# Editing a minibinder against spider mite isopentenyl-diphosphate Delta-isomerase

The starting design is a 78-residue helical minibinder that rests its second and third helices on isopentenyl-diphosphate Delta-isomerase from Tetranychidae. All structures and binding effects here are computed, not measured.

Target sequence: MSFPVEMKPITSIASQPIATDQEEALMNEICITVNEDDMAIGSRTKRDCHLMDNIDKGLLHRAFSVLLFNKKGEFLLTQRASSKVTFPNYYTNACCSHPLFTPLEKEEKDGLGVRRAAQRKLFQELGIEPNTITLEDIKYITRILYKSPSSGLWGEHELDYILIVHKDVELKPNPNEVRHAVFLGKDDLRPFLEGWPISPWFQLIHDRFLYNYWDNLNNLEKFKDHKTIHKFV

Starting binder: ETLFEAIARLLESGLSAEEILDLMSALRLMQVEATRRIREAGGADAEKRIEAFRRRFRRADRYLRAQLREAEAEERAQ

Predicted structure:
């Protein structure tokens, strides 16, 4: 059973001003650009990577999605803030971002650079202290490749690392990134989401991966796979 | 006073799109807390009670979503 068919966005970002924090990130953050085999080929600004004109010409950057479960087995669902450039006010997983083009975040062995970026962004977006979730707590599982227009000039085209954290945390959501966050049990997630738009990457993760991981939180090692990139067109 | 009547009164004050979004977030959090409490109380009919409660919240949520789109359209025109 899949989620309901696509619903109209609850907000429009066409012709709206971009918040100062989002504008600074667009101009100053430098993403790692990759080919479809996840080979690093260069760098481009966050802005360039999220413009549909560039995406339509094949621009692809490395990214990650964090799936976070507490020790009670509940999944952390977040609603994106109104200020987000792509998919504002959509529900999604705990954290979705990208490694920066820096030596520490370019490290590829066991996704170490991506896991470092996840630790940084979990603090920045959800207030989870880095000493609460260590790099060892952030498990790299697999990769997906997807493309989706958002609205106006913006979209997503990502080689997206799926990362899992299974740990109790305290949240201090950053209102510039997250409107609200909620932990949901397995039987409550689908009813909660009925009738509300979710991000395209979370739709893919939910439909293809989430419940297999949720059923096996104490044995995630069996899902680790660095040979396959799951491509969704 | 019903959930719909309370919502309608709040909307008469002329809520912005952002305020409507905050109201919707608050109501969704109340839904989660109510569901949790119904399960904790238990009983043979707990899942029926949860589903009845969800239907009421879903109806309110759809109404607020329509109001949100109207507020967004008005703010864009300004």
């Amino acid at each position: 059973m899949s989620f309901p068919v696509e619903m109209k966005p609850i907000t429009s970002i066409a012709s709206q001003p971009i918040a100062t924090d989002q504008e600074e990130a667009l101009m100053n953050e430098i993403c790692i650009t990759v080919n479809e085999d996840d080979m690093a080929i260069g760098s481009r600004t966050k802005r360039d990577c999220h413009l549909m004109d560039n995406i339509d010409k094949g621009l692809l950057h490395r990214a990650f999605s964090v799936l976070l479960f507490n020790k009670k087995g509940e999944f952390l669902l977040t609603q994106r803030a109104s200020s987000k450039v792509t998919f504002p006010n959509y529900y999604t997983n705990a954290c979705c971002s990208h490694p920066l083009f820096t030596p520490l975040e370019k490290e590829e062995k066991d996704g170490l650079g991506v896991r470092r970026a996840a630790q940084r962004k979990l603090f920045q977006e959800l207030g989870i202290e880095p000493n609460t979730i260590t790099l060892e707590d952030i498990k790299y599982i697999t990769r997906i490749l997807y493309k989706s227009p958002s609205s106006g000039l913006w979209g997503e085209h990502e080689l997206d690392y799926i990362l899992i954290v299974h740990k109790d945390v305290e949240l201090k959501p950053n209102p510039n990134e997250v409107r609200h966050a909620v932990f949901l049990g397995k039987d409550d997630l689908r009813p909660f989401l009925e009738g509300w738009p979710i991000s395209p990457w979370f739709q893919l993760i939910h439909d293809r991966f989430l419940y297999n991981y949720w059923d096996n939180l104490n044995n995630l090692e069996k899902f680790k796979d660095h040979k396959t990139i799951h491509k969704f067109v | 006073e019903t959930l719909f009547e309370a919502i309608a009164r709040l909307l008469e004050s002329g809520l912005s799109a952002e305020e409507i979004l905050d109201l919707m977030s608050a109501l969704r959090l109340m839904q989660v807390e109510a569901t949790r409490r119904i399960r904790e109380a238990g009983g043979a009919d707990a899942e029926k009670r949860i589903e009845a409660f969800r239907r009421r919240f879903r109806r309110a949520d759809r109404y607020l979503r329509a109001q949100l789109r109207e507020a967004e359209a008005e703010e864009r025109a300004q």

On binder helix 2, Glu18 and Asp22 pair with target Arg179, while Leu21, Met24 and Arg28 gather around target Trp196. Binder arginines further along reach target Asp188 and Glu194.

Each variant is built on, and compared with, the best design so far, called the reference. Residues numbered above 78 are the target's, and the rest are the binder's unless marked.

## R54M + R65H

Arg54 pairs with target Asp188 and leans on Pro191, while Arg65 touches target Ile10 and hydrogen-bonds to the Gly195 backbone. With both edits in place, the binder is predicted to roughly match the reference, which stays.

Met54 loses the salt bridge, but the pose shifts and Arg36 picks up Asp188, perhaps compensating. His65 keeps the backbone bond and meets Trp196.

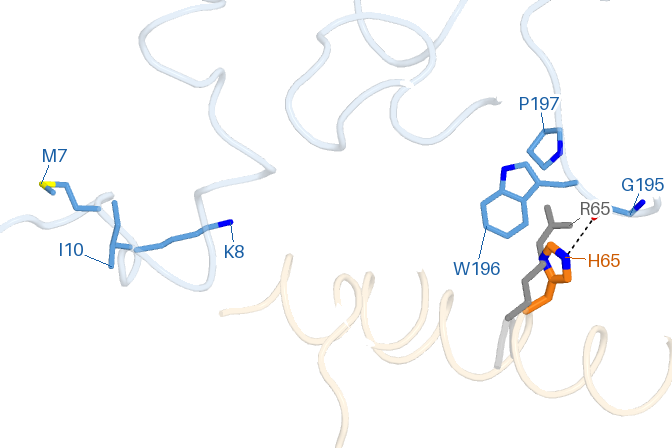
R65H near target Gly195 and Trp196, with the old side chain gray, the new one orange and target residues blue. These views use one predicted model apiece and draw its polar contacts as dashes; some don't hold up in repeat predictions, and the text doesn't count them.

## L21E + R65Q

Leu21 nestles among target Asn89, Arg179 and Trp196, and Arg65 bonds to Gly195. Think of this pair as a large downgrade to predicted binding.

Glu21 pairs with Arg179, but Glu18 loses its own bridge there, and Gln65 only grazes the target. Putting charge in a partly hydrophobic site may be costly, though either edit could be responsible.

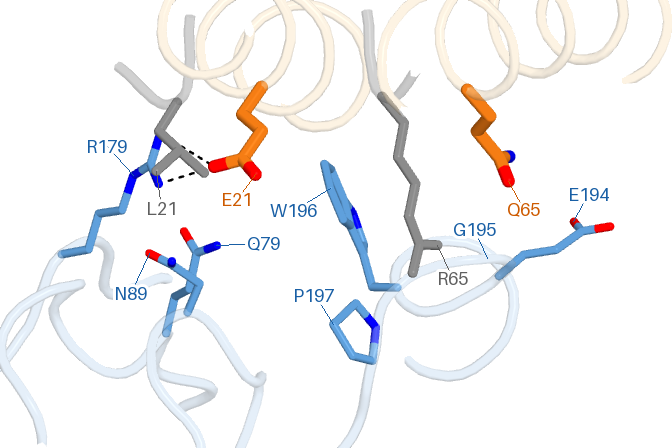
L21E + R65Q with target Asn89, Arg179, Gly195 and Trp196.

## M24N + R55E + R65H

Met24 lies against target Trp196, Arg55 has no lasting contact, and Arg65 bonds to Gly195. My read of the prediction: probably a gain in affinity, making this the new reference.

Asn24 still meets Trp196 and adds a hydrogen bond to Tyr91. His65 reaches Trp196, and Arg36 pairs with Asp188. Those last two contacts also appeared in the neutral R54M + R65H, which points toward Asn24 without isolating it.

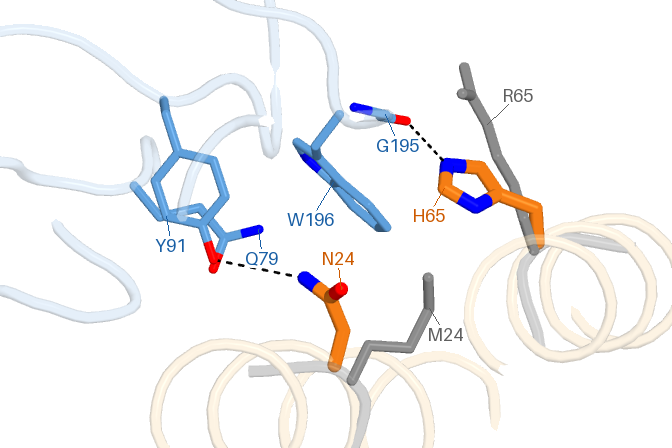
M24N and R65H near target Tyr91, Gly195 and Trp196, with the old binder overlaid on the new pose.

## S25T + R54M + E72I

Ser25 bonds to target Gln79 and touches His180, Arg54 rests on Pro191, and Glu72 brushes Asn89. The prediction classifies this variant as affinity-neutral, so it is set aside.

Ile72 finds target Ile13, but Thr25 lacks the Gln79 bond and Met54 leaves Pro191. Gains and losses may cancel.

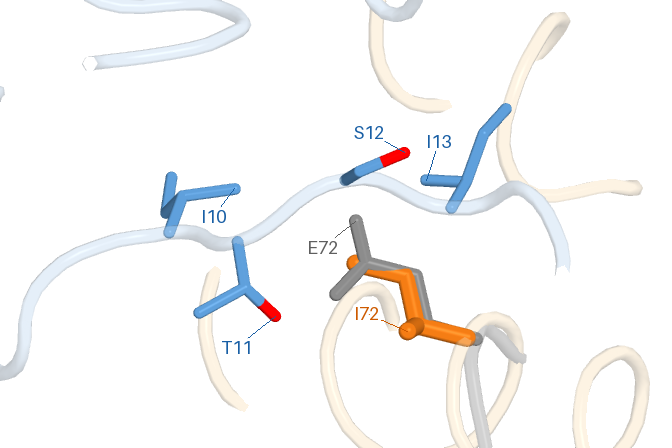
E72I near target Ile10 and Ile13, with the old binder overlaid on the new pose.

## S25Y + R28Y

Ser25 sits by target Gln79 and His180. Arg28 lies across Tyr91, Phe192 and Trp196 and bonds to the backbone of Phe192 and Glu194. With two tyrosines in place, predicted binding falls far below the reference.

No reliable pose emerges. Crowding at 25 and the loss of arginine's hydrogen bonds are both plausible causes.

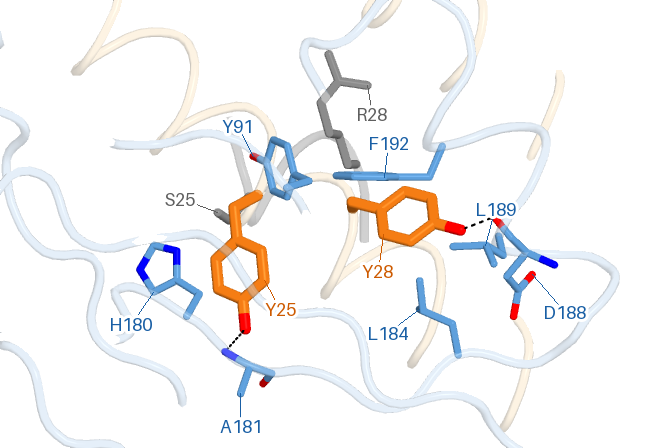
S25Y + R28Y with target Tyr91, His180 and Phe192.

## R28W + Q31H

Arg28 holds that same aromatic patch, while Gln31 only skims target Pro191 and Phe192. Think of these edits as a steep downgrade to modelled binding.

The binder cannot be placed with confidence. Tryptophan probably cannot reproduce arginine's flexible stalk and multiple hydrogen-bond donors, although His31 may contribute.

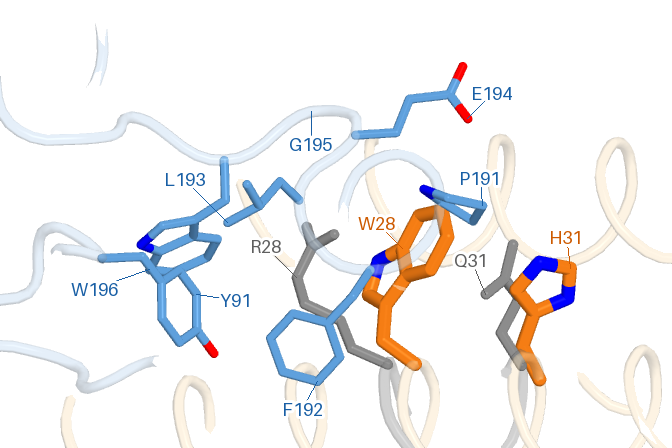
R28W + Q31H overlaid on the earlier pose, near target Tyr91, Pro191 and Phe192.

## D22E + M30Q + E75D

Asp22 forms a salt bridge with target Arg179, whereas Met30 and Glu75 have no regular target partner. My read: probably a loss in computed affinity.

Glu22 hardly engages Arg179, and Glu18 loses its backbone hydrogen bond there as the pose shifts. The charge is unchanged, so the extra methylene may spoil the spacing.

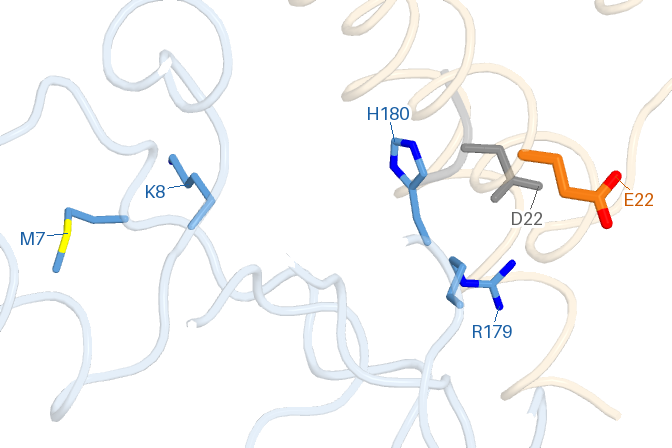
D22E beside target Arg179 and His180.

## E19Q + V32L + R36E

Val32 sits against target Asp188 and Phe192, Arg36 pairs with Asp188, and Glu19 makes no stable contact. This variant is classed as affinity-reducing in the prediction.

Leu32 trades Phe192 for Leu184, and Glu36 puts a negative charge beside Asp188. Repulsion is the likeliest explanation, though it isn't tested alone.

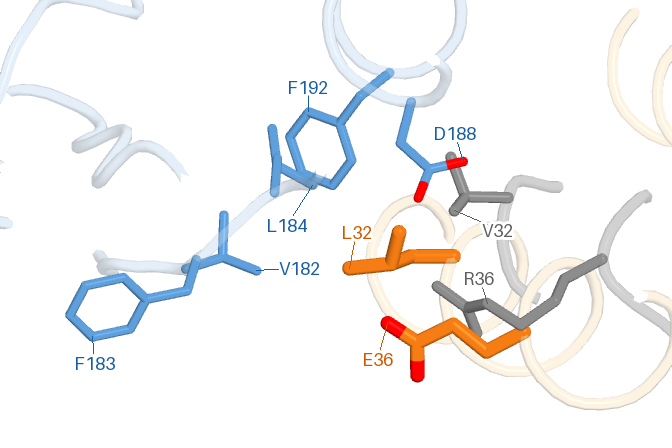
V32L and R36E near target Leu184, Asp188 and Phe192.

## L21I + R69E

Leu21 contacts target Asn89, Arg179 and Trp196, and Arg69 holds nothing on the target. With these edits, the binder is expected to bind about as well as the reference, which stays.

Ile21 keeps those neighbors and adds target Ile13, while Glu69 remains unengaged. A similarly sized hydrophobic residue seems acceptable at 21.

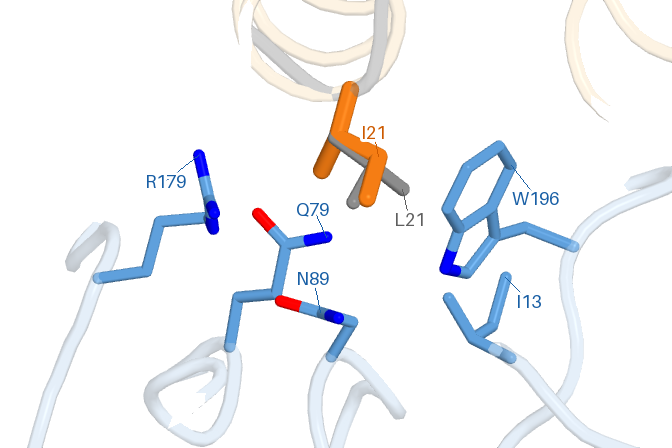
L21I among target Ile13, Asn89, Arg179 and Trp196, with the old binder overlaid on the new pose.

## L21Q + R28I + A77K

Leu21 and Arg28 both touch target Trp196, while Ala77 is outside the interface. Think of this set as a major downgrade to predicted binding.

There is no trustworthy pose to inspect. Isoleucine cannot make arginine's side-chain hydrogen bonds, and losing Arg28 is the common thread in such collapses so far, but polar Gln21 could also hurt.

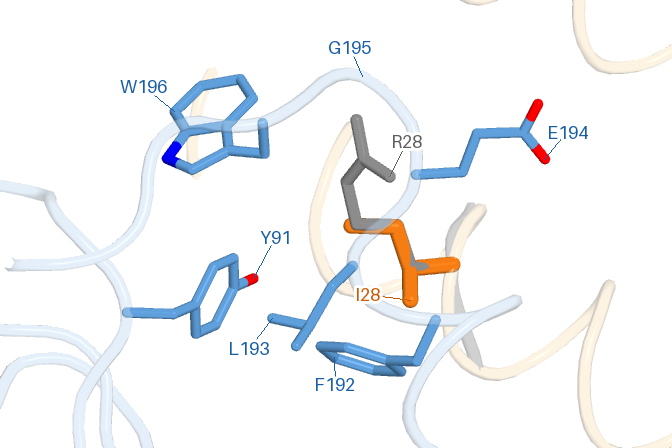
R28I overlaid on the earlier pose, near target Tyr91, Phe192 and Trp196.

## L21I + S25T + T35L

Leu21 lies by target Trp196, Ser25 bonds to Gln79, and Thr35 has no consistent contact. My read of the modelling: probably a gain in affinity, and this becomes the reference.

Ile21 preserves the packing, Thr25 bonds to both Gln79 and Tyr91, and Leu35 covers Pro191. Gln31 also bonds to the Pro191 backbone, and Arg54 pairs with Glu194, though Arg28 leaves Trp196. L21I and S25T appeared in neutral variants, so Leu35 or the combination may be what helps.

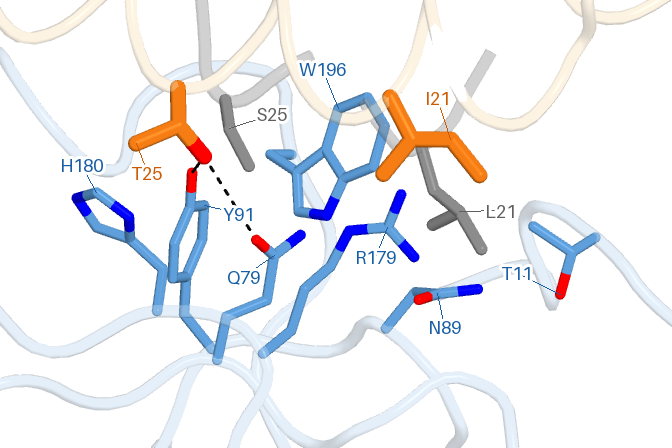
L21I and S25T with target Gln79, Tyr91, His180 and Trp196.

## R36Y + R58V + R76G

Arg36 pairs with target Asp188 and Arg58 with Glu194, while Arg76 has no target partner. The predicted classification is strongly affinity-reducing.

The binder finds no dependable pose. Neither tyrosine nor valine can form a salt bridge, which plausibly loosens its hold on this acidic stretch.

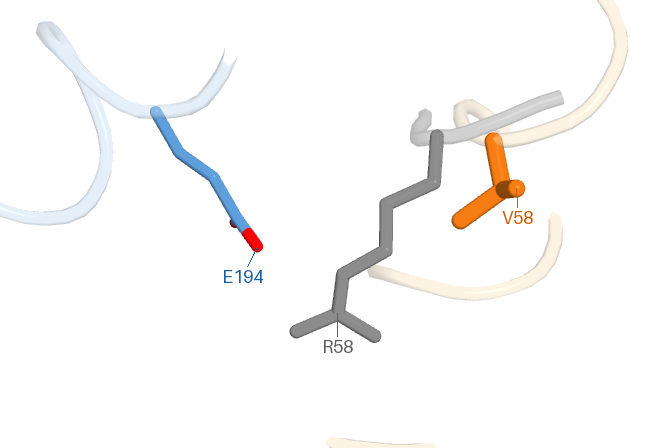
R58V overlaid on the earlier pose, beside target Glu194.

## E18W + I21N + Q31W

Glu18 pairs with target Arg179, Ile21 sits among Asn89, Arg179 and Trp196, and Gln31 bonds to Pro191. With these edits in place, the binder is predicted to underperform the reference by a wide margin.

Trp18 touches Arg179 without a charge to match it. Asn21 bonds to Gln79 but leaves Asn89 and Trp196, and Thr25 loses its Gln79 bond. Trp31 retains the Pro191 bond, so I suspect the other two edits.

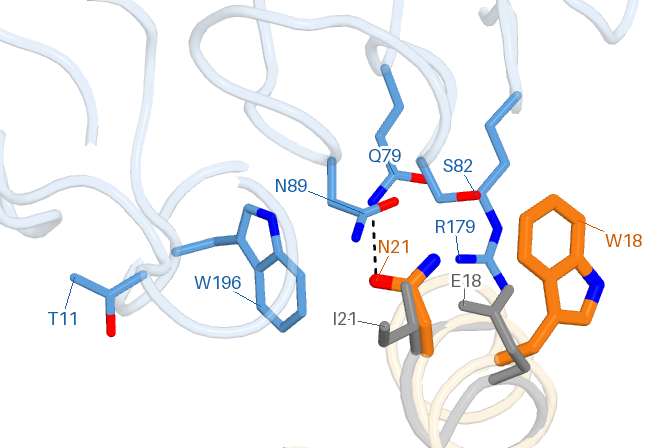
E18W and I21N near target Gln79, Arg179 and Trp196.

## I7A + D61M

Ile7, on helix 1, has no lasting target contact, and Asp61 just brushes target Glu194 and Gly195. Think of this pair as a predicted upgrade to binding, carried forward as the reference.

Neither new residue holds the target, though the pose shifts and Leu29 gains Val182. Removing an acid near Glu194 might help, but the contacts don't settle the cause.

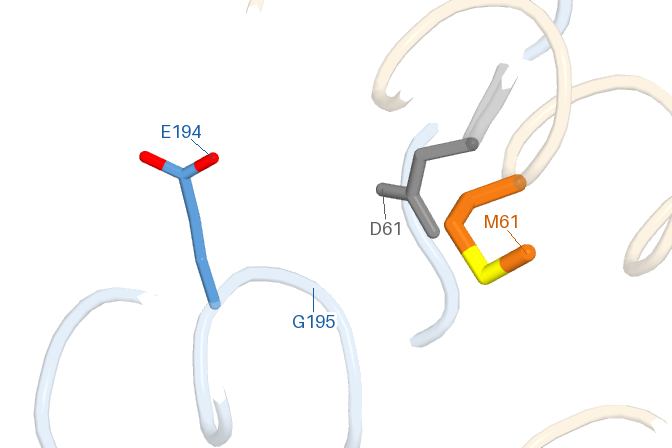
D61M near target Glu194 and Gly195.

## S13Q + F53Y

Neither Ser13 on helix 1 nor Phe53 on helix 3 engages the target. My read: probably no real difference in computed affinity, so the reference stays.

Both replacements also remain off the interface, which fits the result.

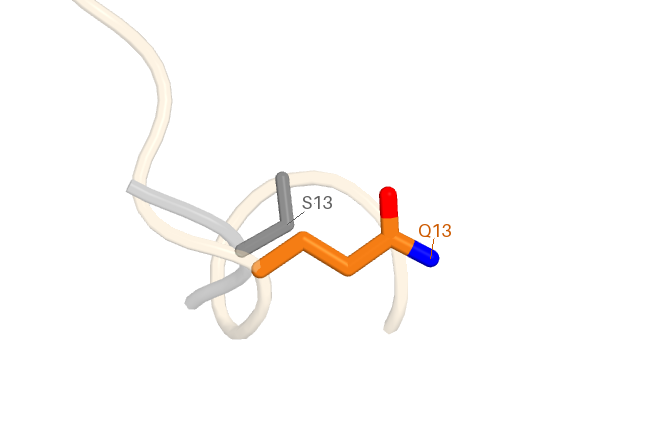
S13Q, with no target residue close enough to draw.

## The resulting design

The best design carries I7A + L21I + M24N + S25T + T35L + R55E + D61M + R65H. It is predicted to bind far better than the start, with a confidently modelled interface.

Final binder: ETLFEAAARLLESGLSAEEIIDLNTALRLMQVEALRRIREAGGADAEKRIEAFRERFRRAMRYLHAQLREAEAEERAQ

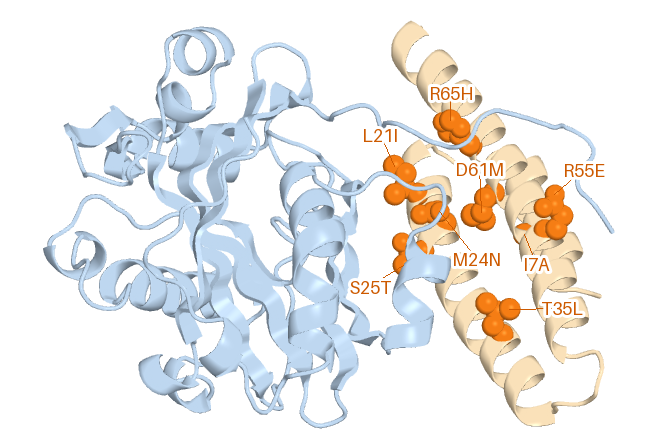
The final complex, with the target pale blue, the binder pale orange and side chains that differ from the start as orange spheres.

## What this target wants

The predictions favor an interface centered on binder helix 2. Arg28 lies on target Tyr91 and Phe192 and bonds to the nearby backbone. Leucine or isoleucine suits position 21 against Trp196, and compact polar residues at 24 and 25 supply hydrogen bonds to Tyr91 and Gln79. Leu29 and Val32 cover Phe192. Leu35 and His65 arrive with predicted gains but are not among the final contacts, so their roles are less certain.

The predictions also favor matched charges at both ends: Glu18 and Asp22 facing target Arg179, Arg36 facing Asp188, and Arg58 facing Glu194. Arg54 looks more replaceable.

They disfavor variants that replace Arg28, make 21 polar, put a bulky ring at 25, lengthen Asp22 or place an acid beside Asp188. Because the edits always come in groups, each of these preferences is an inference.